# Tuning a minibinder against a Variovorax GGDEF domain-containing protein

The target is a GGDEF domain-containing protein from an unclassified Variovorax.

Target sequence: MGLGVELVSRLAPLVQDVVITGHDRDAVGMLVFPSAQAGQRPREELTAALLRTMRAMHDEGAGSSRCPVRALVLTSPPDIDAGEITDKGYINQRAVLLRRAAEVERLHADVCDPEVVRGD

Starting binder: DLTEYFREKFLERYPEIKEYLEEEDDEDDEYDEYNAEYYGRMFSDLLLYFYFEGRLSRRQLRLLRRVIRKYLRLRRREQ

This is the structural model for those sequences.
Amino acid sequence: MGLGVELVSRLAPLVQDVVITGHDRDAVGMLVFPSAQAGQRPREELTAALLRTMRAMHDEGAGSSRCPVRALVLTSPPDIDAGEITDKGYINQRAVLLRRAAEVERLHADVCDPEVVRGD
Amino acid sequence: DLTEYFREKFLERYPEIKEYLEEEDDEDDEYDEYNAEYYGRMFSDLLLYFYFEGRLSRRQLRLLRRVIRKYLRLRRREQ
Repeated sequence: MGLGVELVSRLAPLVQDVVITGHDRDAVGMLVFPSAQAGQRPREELTAALLRTMRAMHDEGAGSSRCPVRALVLTSPPDIDAGEITDKGYINQRAVLLRRAAEVERLHADVCDPEVVRGD
Repeated sequence: DLTEYFREKFLERYPEIKEYLEEEDDEDDEYDEYNAEYYGRMFSDLLLYFYFEGRLSRRQLRLLRRVIRKYLRLRRREQ
């Protein structure tokens, strides 16, 4: 089971999909596409679920550097016409990372960003 | 699970989708890491988009066709 699939499973039904970031950086993070159901709830519920899940997976992996320790919730859904979802129905991780590069930089920036959920 | 909205409005606009509601043998995506609920959410999102925008693009329609088949196949397996 891939890391992204596991995250979506643990975070259902609040998270529709995730994209793992930071492969060449000091820490691994994720961009989070919230589900429609999450949009009907206080954002704090999603933030708490993200924090709990990142901490649990990190503890289960005994400090694994592959588990995300930062999350940023995106405000627009995957753009199908821009190719952010493949014809097979999966998130196109490369397309998302390229099109959402500003959000990747926010997620991995050295400055505190209150919208970035930190599990470390 | 949609009801009269899907039948009355969506399929009237895109009747070609009806042929994708039938189960087919031996698809390339026999291995699938996601469950039926994952694709159900994608299906609902596309119908919500149609509800507000009044149409779907060609790419959205192609994705919808794929999502419908994955959902139906996985739902049957999970029951």

Every structure and binding effect here comes from computation, not measurement.

## 1. R66I

R66I in the binder, compared with the starting design, produces tighter predicted binding. In helix 4, the arginine hydrogen-bonds to the backbone of target D87 and lies against target K88. Isoleucine gives up the bond but keeps the K88 contact, perhaps profiting from the removal of a positive charge beside a lysine. This variant becomes the running best.

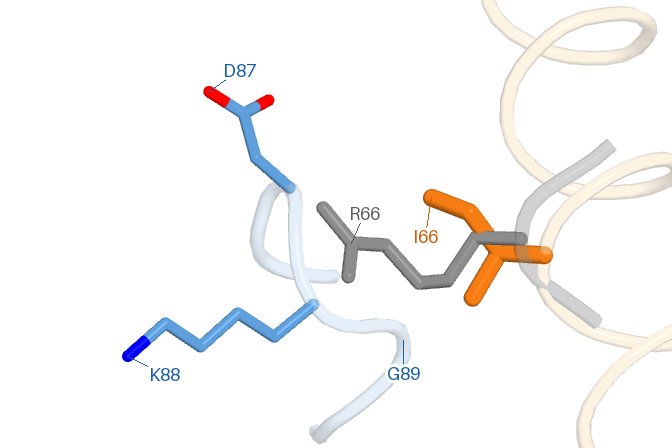
R66I near target D87, K88 and G89, with the old side chain gray, the new one orange and target residues blue. Throughout, dashed lines are the polar contacts of just the one model drawn; only those that persist from model to model count as bonds in the text.

## 2. Y39F+L63F

If I had to sum up the prediction for Y39F+L63F in a word, it'd be worse. In helix 3, Y39 only grazes target G89 and Y90, whereas F39 rests against Y90. In helix 4, F63 keeps leucine's contacts with target I80 and I85 and reaches G89. Binder D32 and D45 gain hydrogen bonds, but R59 loses its bond to the target D81 backbone. The added contacts bring no benefit, and I can't separate the two changes. Neither is kept.

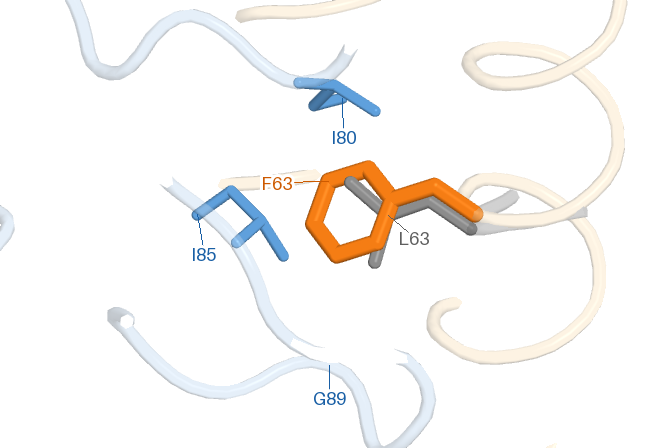
L63F with target I80, I85 and G89.

## 3. Y34Q+L63Y

Variant Y34Q+L63Y is predicted to be strongly affinity-lowering, with no reliable docking left to inspect. Binder Y34, in a loop, had covered target V5, V8 and Y90, while L63 met target I80 and I85. Losing a ring from the first patch or forcing a bulky, polar-tipped one into the second could each be responsible.

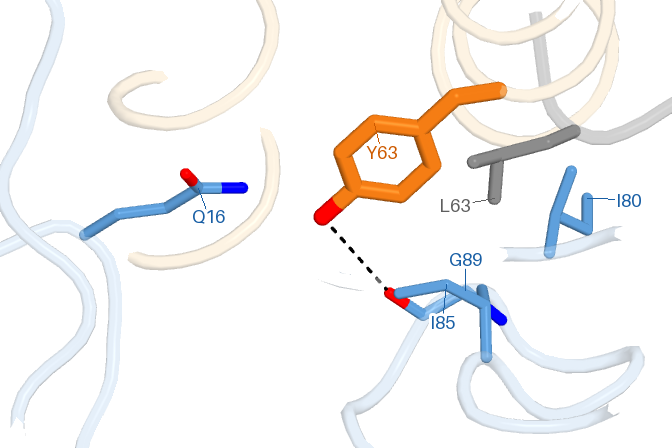
L63Y with target Q16, I80, I85 and G89.

## 4. R7I+L46F

When R7I+L46F is introduced into the running best, predicted binding improves. Position 7, in helix 1, has no lasting target contact with either residue. In helix 3, L46 hardly reaches target I80, but F46 settles against it. Binder D45 also picks up target S35 and A36, while Y38 lets go of target Q16. Fuller hydrophobic contact with I80 is my likeliest explanation, though L46F is not tested alone. Both changes carry forward.

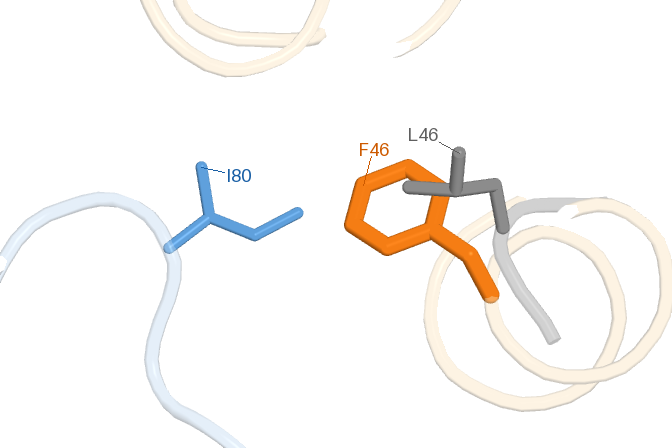
L46F beside target I80.

## 5. Y39H

As far as predicted binding goes, Y39H is highly detrimental. Where tyrosine made only glancing contact, histidine hydrogen-bonds to the target G89 backbone and leans on Y90. Its neighbours shift, though: binder N35 and Y38 gain contacts with target Y90, E33 loses target G2 and V5, and Y38 leaves target V8. Perhaps the tyrosine helps position this stretch of the binder.

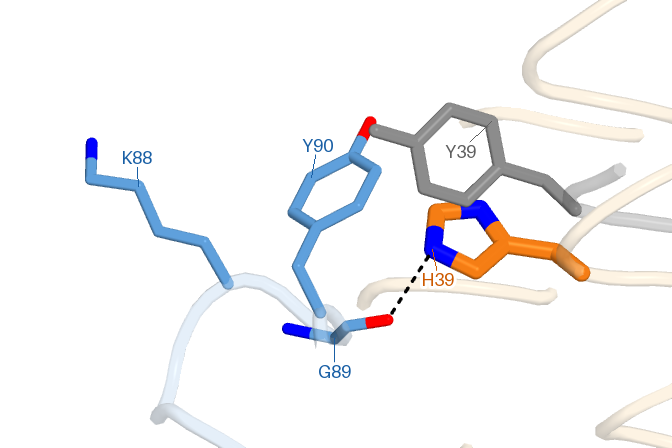
Y39H with target K88, G89 and Y90.

## 6. R41N+R59E

Should the binder carry R41N+R59E, its affinity is expected to fall steeply, and the complex can no longer be modelled with confidence. R41, in helix 3, had hydrogen-bonded to target Q16 and the V15 backbone while touching S35. R59, in helix 4, had lain along target I80 and bonded to its backbone. Asparagine lacks arginine's reach, and glutamate puts a negative charge near target D81; either could hurt.

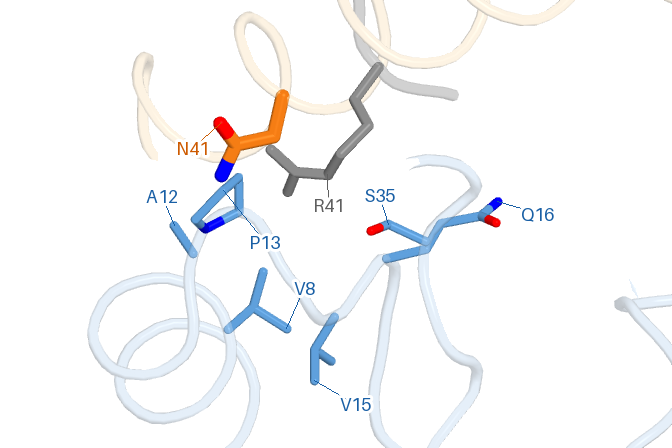
R41N with target residues including V15, Q16 and S35.

## 7. M42H

M42H, compared with the running best, produces much looser predicted binding. The methionine in helix 3 fits against target G89, and with histidine no dependable placement emerges. Glycine lets a side chain come right up to the backbone, which may suit a flexible, nonpolar chain better than a rigid, polar ring.

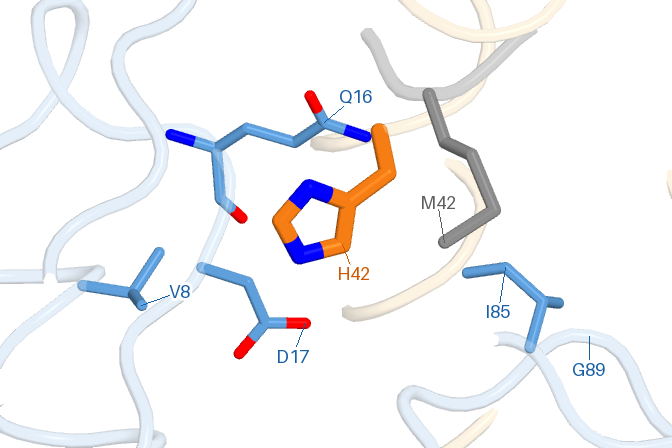
M42H with target residues including Q16, I85 and G89.

## 8. M42T

In a word, the prediction for M42T is worse, and by a wide margin. Again the binder's position becomes uncertain. Threonine is short, polar and branched near the backbone, so it probably cannot span the gap to target G89. With histidine also faring badly, I infer that both methionine's reach and its nonpolar character matter.

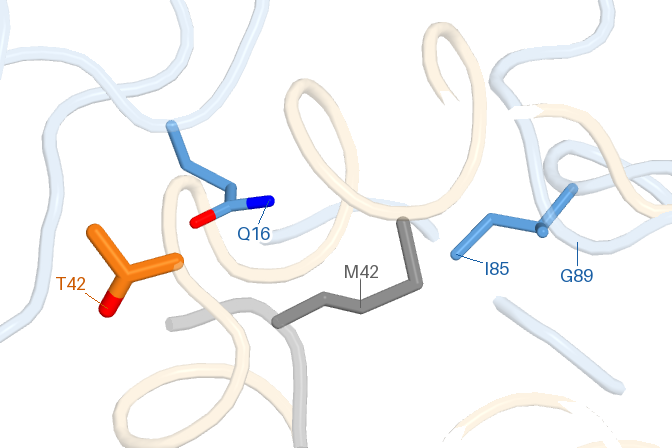
M42T, laid onto the earlier design's pose, with target Q16, I85 and G89.

## 9. F50I

Variant F50I is predicted to be affinity-preserving. F50, in helix 3, has no consistent target contact here, and isoleucine just brushes target I80. Binder Y38 regains target Q16 and K70 bonds to target Y90, without a net benefit. The running best keeps F50.

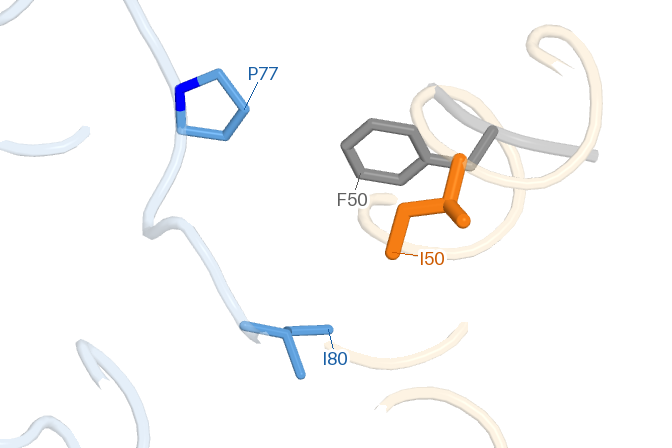
F50I near target P77 and I80.

## 10. R59T

With R59T introduced into the running best, predicted binding declines sharply. Arginine's long stem lies against target I80 and the residue bonds to that backbone; threonine scarcely reaches it. Farther off, binder E33 loses its bond to target G2, and R41 its bond to target Q16. This isolates position 59 and suggests that the arginine helps seat the whole binder.

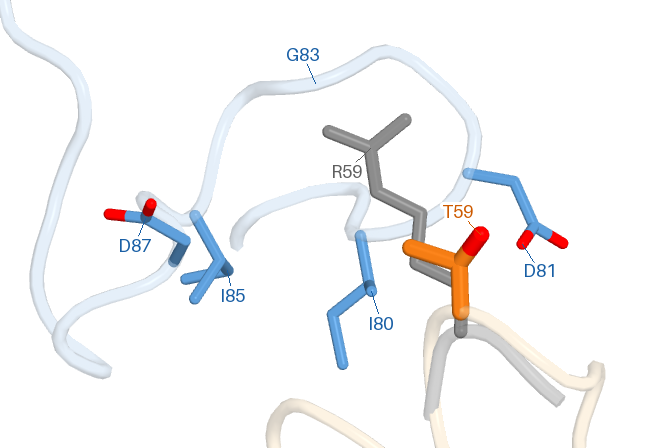
R59T with target residues including I80, D81 and D87.

## 11. F46Y

For predicted binding, F46Y is very detrimental. Phenylalanine rests on target I80, but tyrosine contacts target Q16 instead, and binder D45 loses target S35. The only chemical difference is a hydroxyl. I suspect it is poorly accommodated in this hydrophobic spot, drawing the ring away from I80.

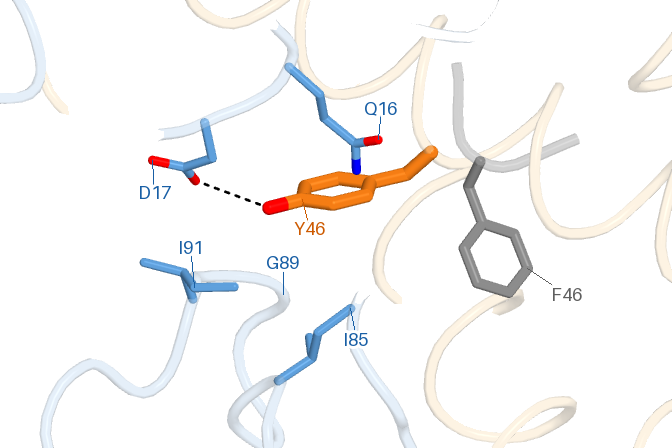
F46Y, with the old binder laid onto the new pose, near target residues including Q16, D17 and I85.

## 12. E37L

Should the binder carry E37L, its predicted affinity drops a long way, leaving no trustworthy docking. E37, in helix 3, only skims target A12, so leucine might have seemed a natural partner for that alanine. The contacts don't explain the loss.

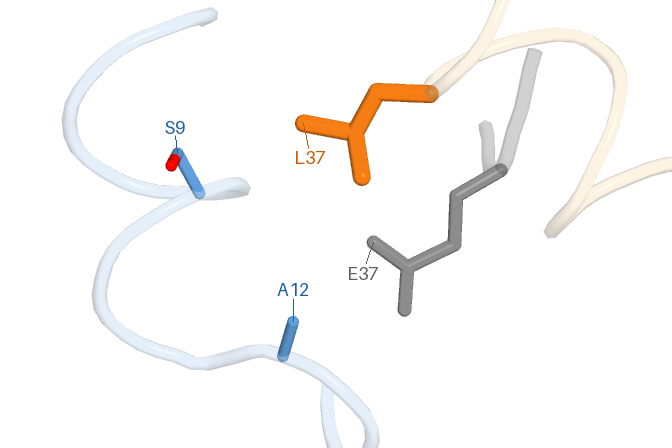
E37L near target S9 and A12.

## 13. Y39L

Y39L produces far looser predicted binding than the running best. Tyrosine's contact with target G89 and Y90 is light, yet with leucine the binder finds no convincing position. Hydrophobicity alone seems insufficient, and the large, flat side chain may be what counts.

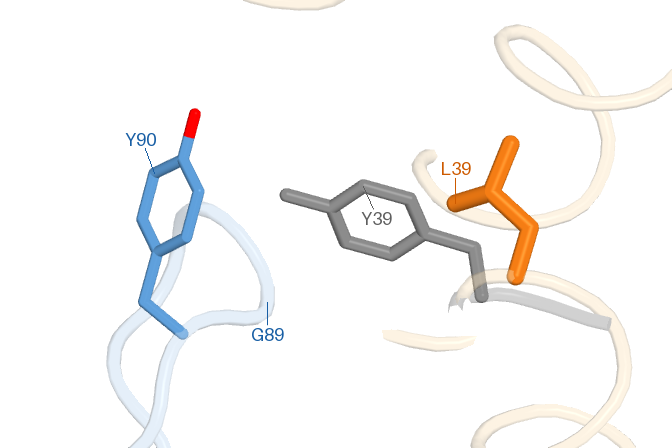
Y39L with target G89 and Y90.

## 14. E33L+Y49H

My one-word summary of the prediction for E33L+Y49H is neutral. In the binder loop, E33 bonds to the target G2 backbone and touches V5; leucine keeps V5 and trades the bond for contact with target Y90. In helix 3, histidine lies against target P77 just as Y49 does. Both sites look tolerant, although opposing effects could cancel. Neither change is kept.

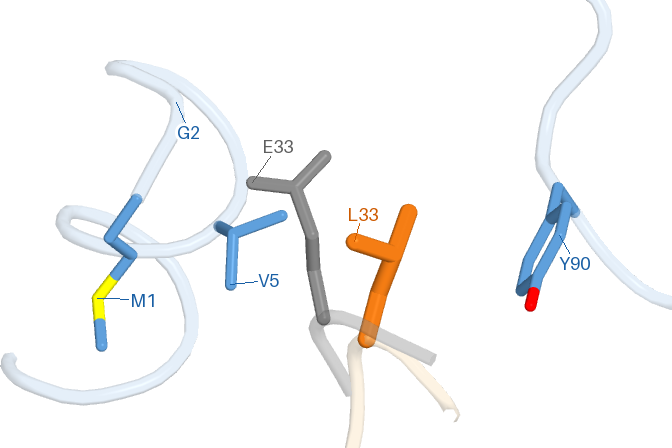
E33L with target M1, G2, V5 and Y90.

## 15. L63V

Variant L63V is predicted to be affinity-enhancing. Valine retains leucine's contacts with target I80 and I85. Around it, binder R62 forms a salt bridge with target D87, I66 rests against target K88, and Y38 recovers its backbone bond to target Q16, though D45 loses target S35. The smaller side chain may let helix 4 sit closer, which would also fit the poor showing of both variants with aromatics here. L63V joins the running best.

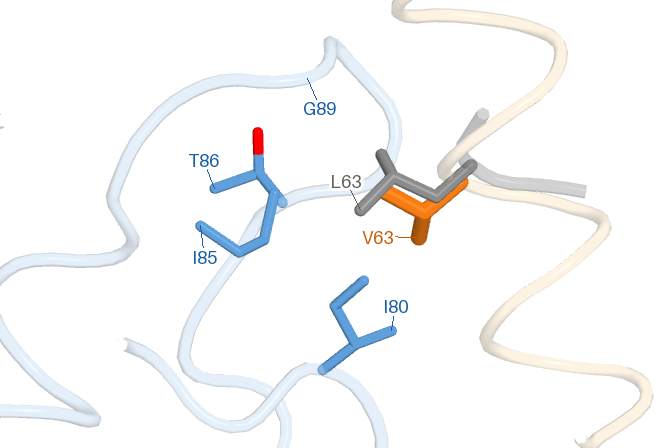
L63V with target I80, I85, T86 and G89.

## 16. N35Y+E53P

When N35Y+E53P enters the running best, predicted binding declines severely and the docking becomes unreliable. Both positions lie in binder loops and neither had a persistent target contact, so lost contacts offer no explanation. Tyrosine's bulk or proline's restricted backbone might reshape a loop, but that is conjecture.

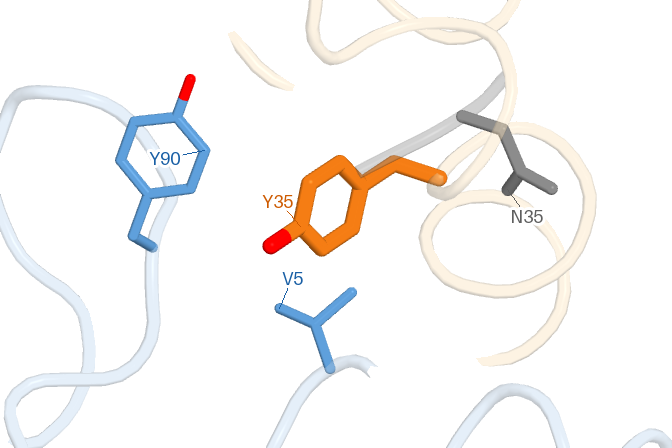
N35Y near target V5 and Y90.

## 17. F50S

As far as predicted binding goes, F50S is neutral. In the current running best, F50 lies against target P77, and serine gives that contact up at no evident cost. Together with F50I, this suggests that position 50 contributes little. The phenylalanine stays.

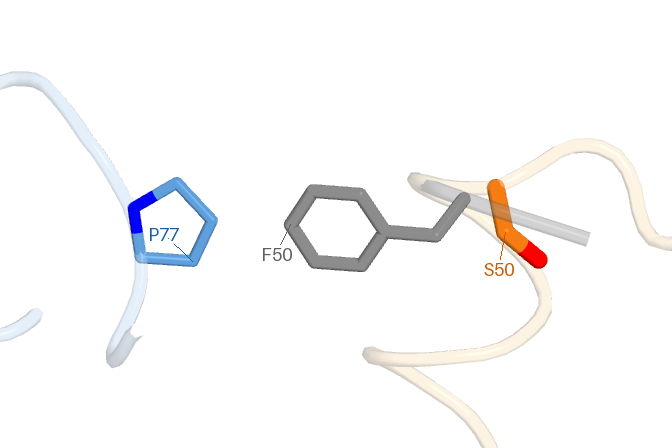
F50S beside target P77.

## 18. R41Q+Q60Y

Should the binder carry R41Q+Q60Y, its affinity is predicted to fall markedly. Q41 bonds to the target V15 backbone but loses arginine's hold on Q16 and S35. In helix 4, Y60 keeps target I80 but drops glutamine's contact and hydrogen bond with D81. Binder E33, Y38 and R59 also lose hydrogen bonds, while D45 and F46 gain contacts. The polar network appears weakened, though I can't apportion the blame.

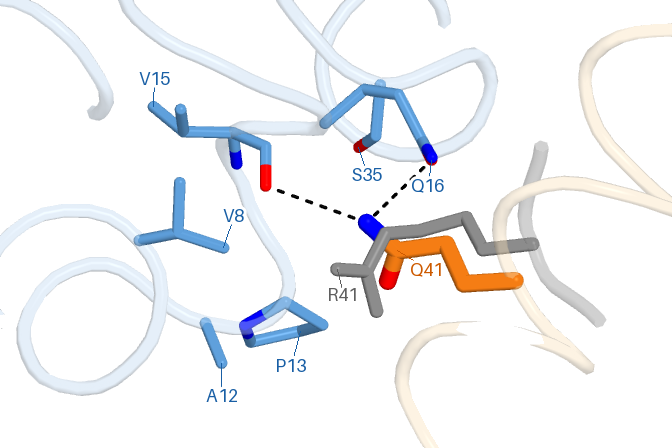
R41Q with target residues including V15, Q16 and S35.

## 19. Y39A

Y39A, compared with the running best, produces much looser predicted binding. Tyrosine skirts target K88, G89 and Y90, whereas alanine makes no lasting contact. Binder M42 loses target G89 and Y38 loses its backbone bond to target Q16, despite gains at D45 and K70. As with histidine and leucine, I infer that Y39 supports its neighbours in a way smaller residues cannot.

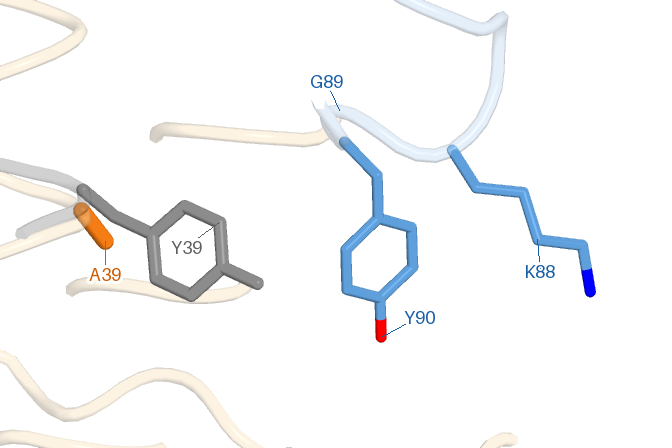
Y39A with target K88, G89 and Y90.

## The overall best design

The best design is variant 15, carrying R7I+L46F+L63V+R66I. It is predicted to bind far better than the start, and its interface is modelled with confidence.

Final binder: DLTEYFIEKFLERYPEIKEYLEEEDDEDDEYDEYNAEYYGRMFSDFLLYFYFEGRLSRRQLRVLRIVIRKYLRLRRREQ

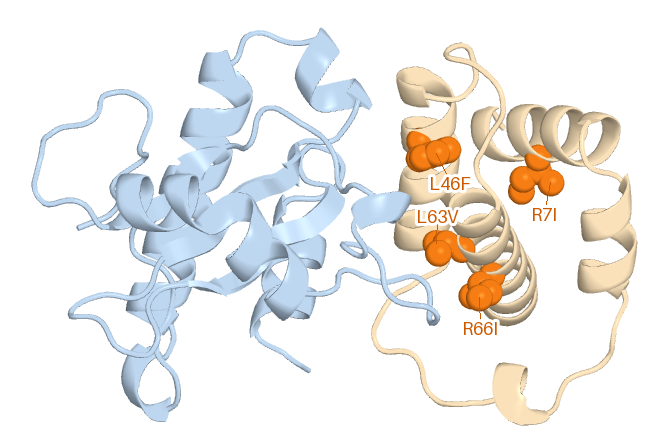
The final complex, with the target pale blue, the binder pale orange and side chains that differ from the start as orange spheres.

## What this target wants from a binder

The predictions favor a carefully sized nonpolar cluster over target I80, I85 and G89. On the binder, that means flexible methionine at 42, phenylalanine without a hydroxyl at 46 and compact valine at 63, with L64 also meeting I80. Beside target K88, they prefer isoleucine to arginine at 66.

Around this cluster, they favor long polar side chains. Binder R59 holds the target I80 backbone and has the clearest support. R41 engages target Q16 and Q60 engages target D81, though each was changed only in pairs. Binder S57 with target D81, R62 with D87, D45 with the A36 backbone and K70 with the K88 backbone round out the modelled network, but were never varied. Toward the other end, binder Y38 spans target V8, Q16 and D17, and Y34 covers V5.

The predictions argue against shortening R59, putting histidine or threonine at 42 and, less certainly, putting aromatics at 63. They also favor keeping Y39 and E37, whose light contacts understate the cost of the replacements tried. Binder position 50, and probably 33 and 49, leave the most room for change.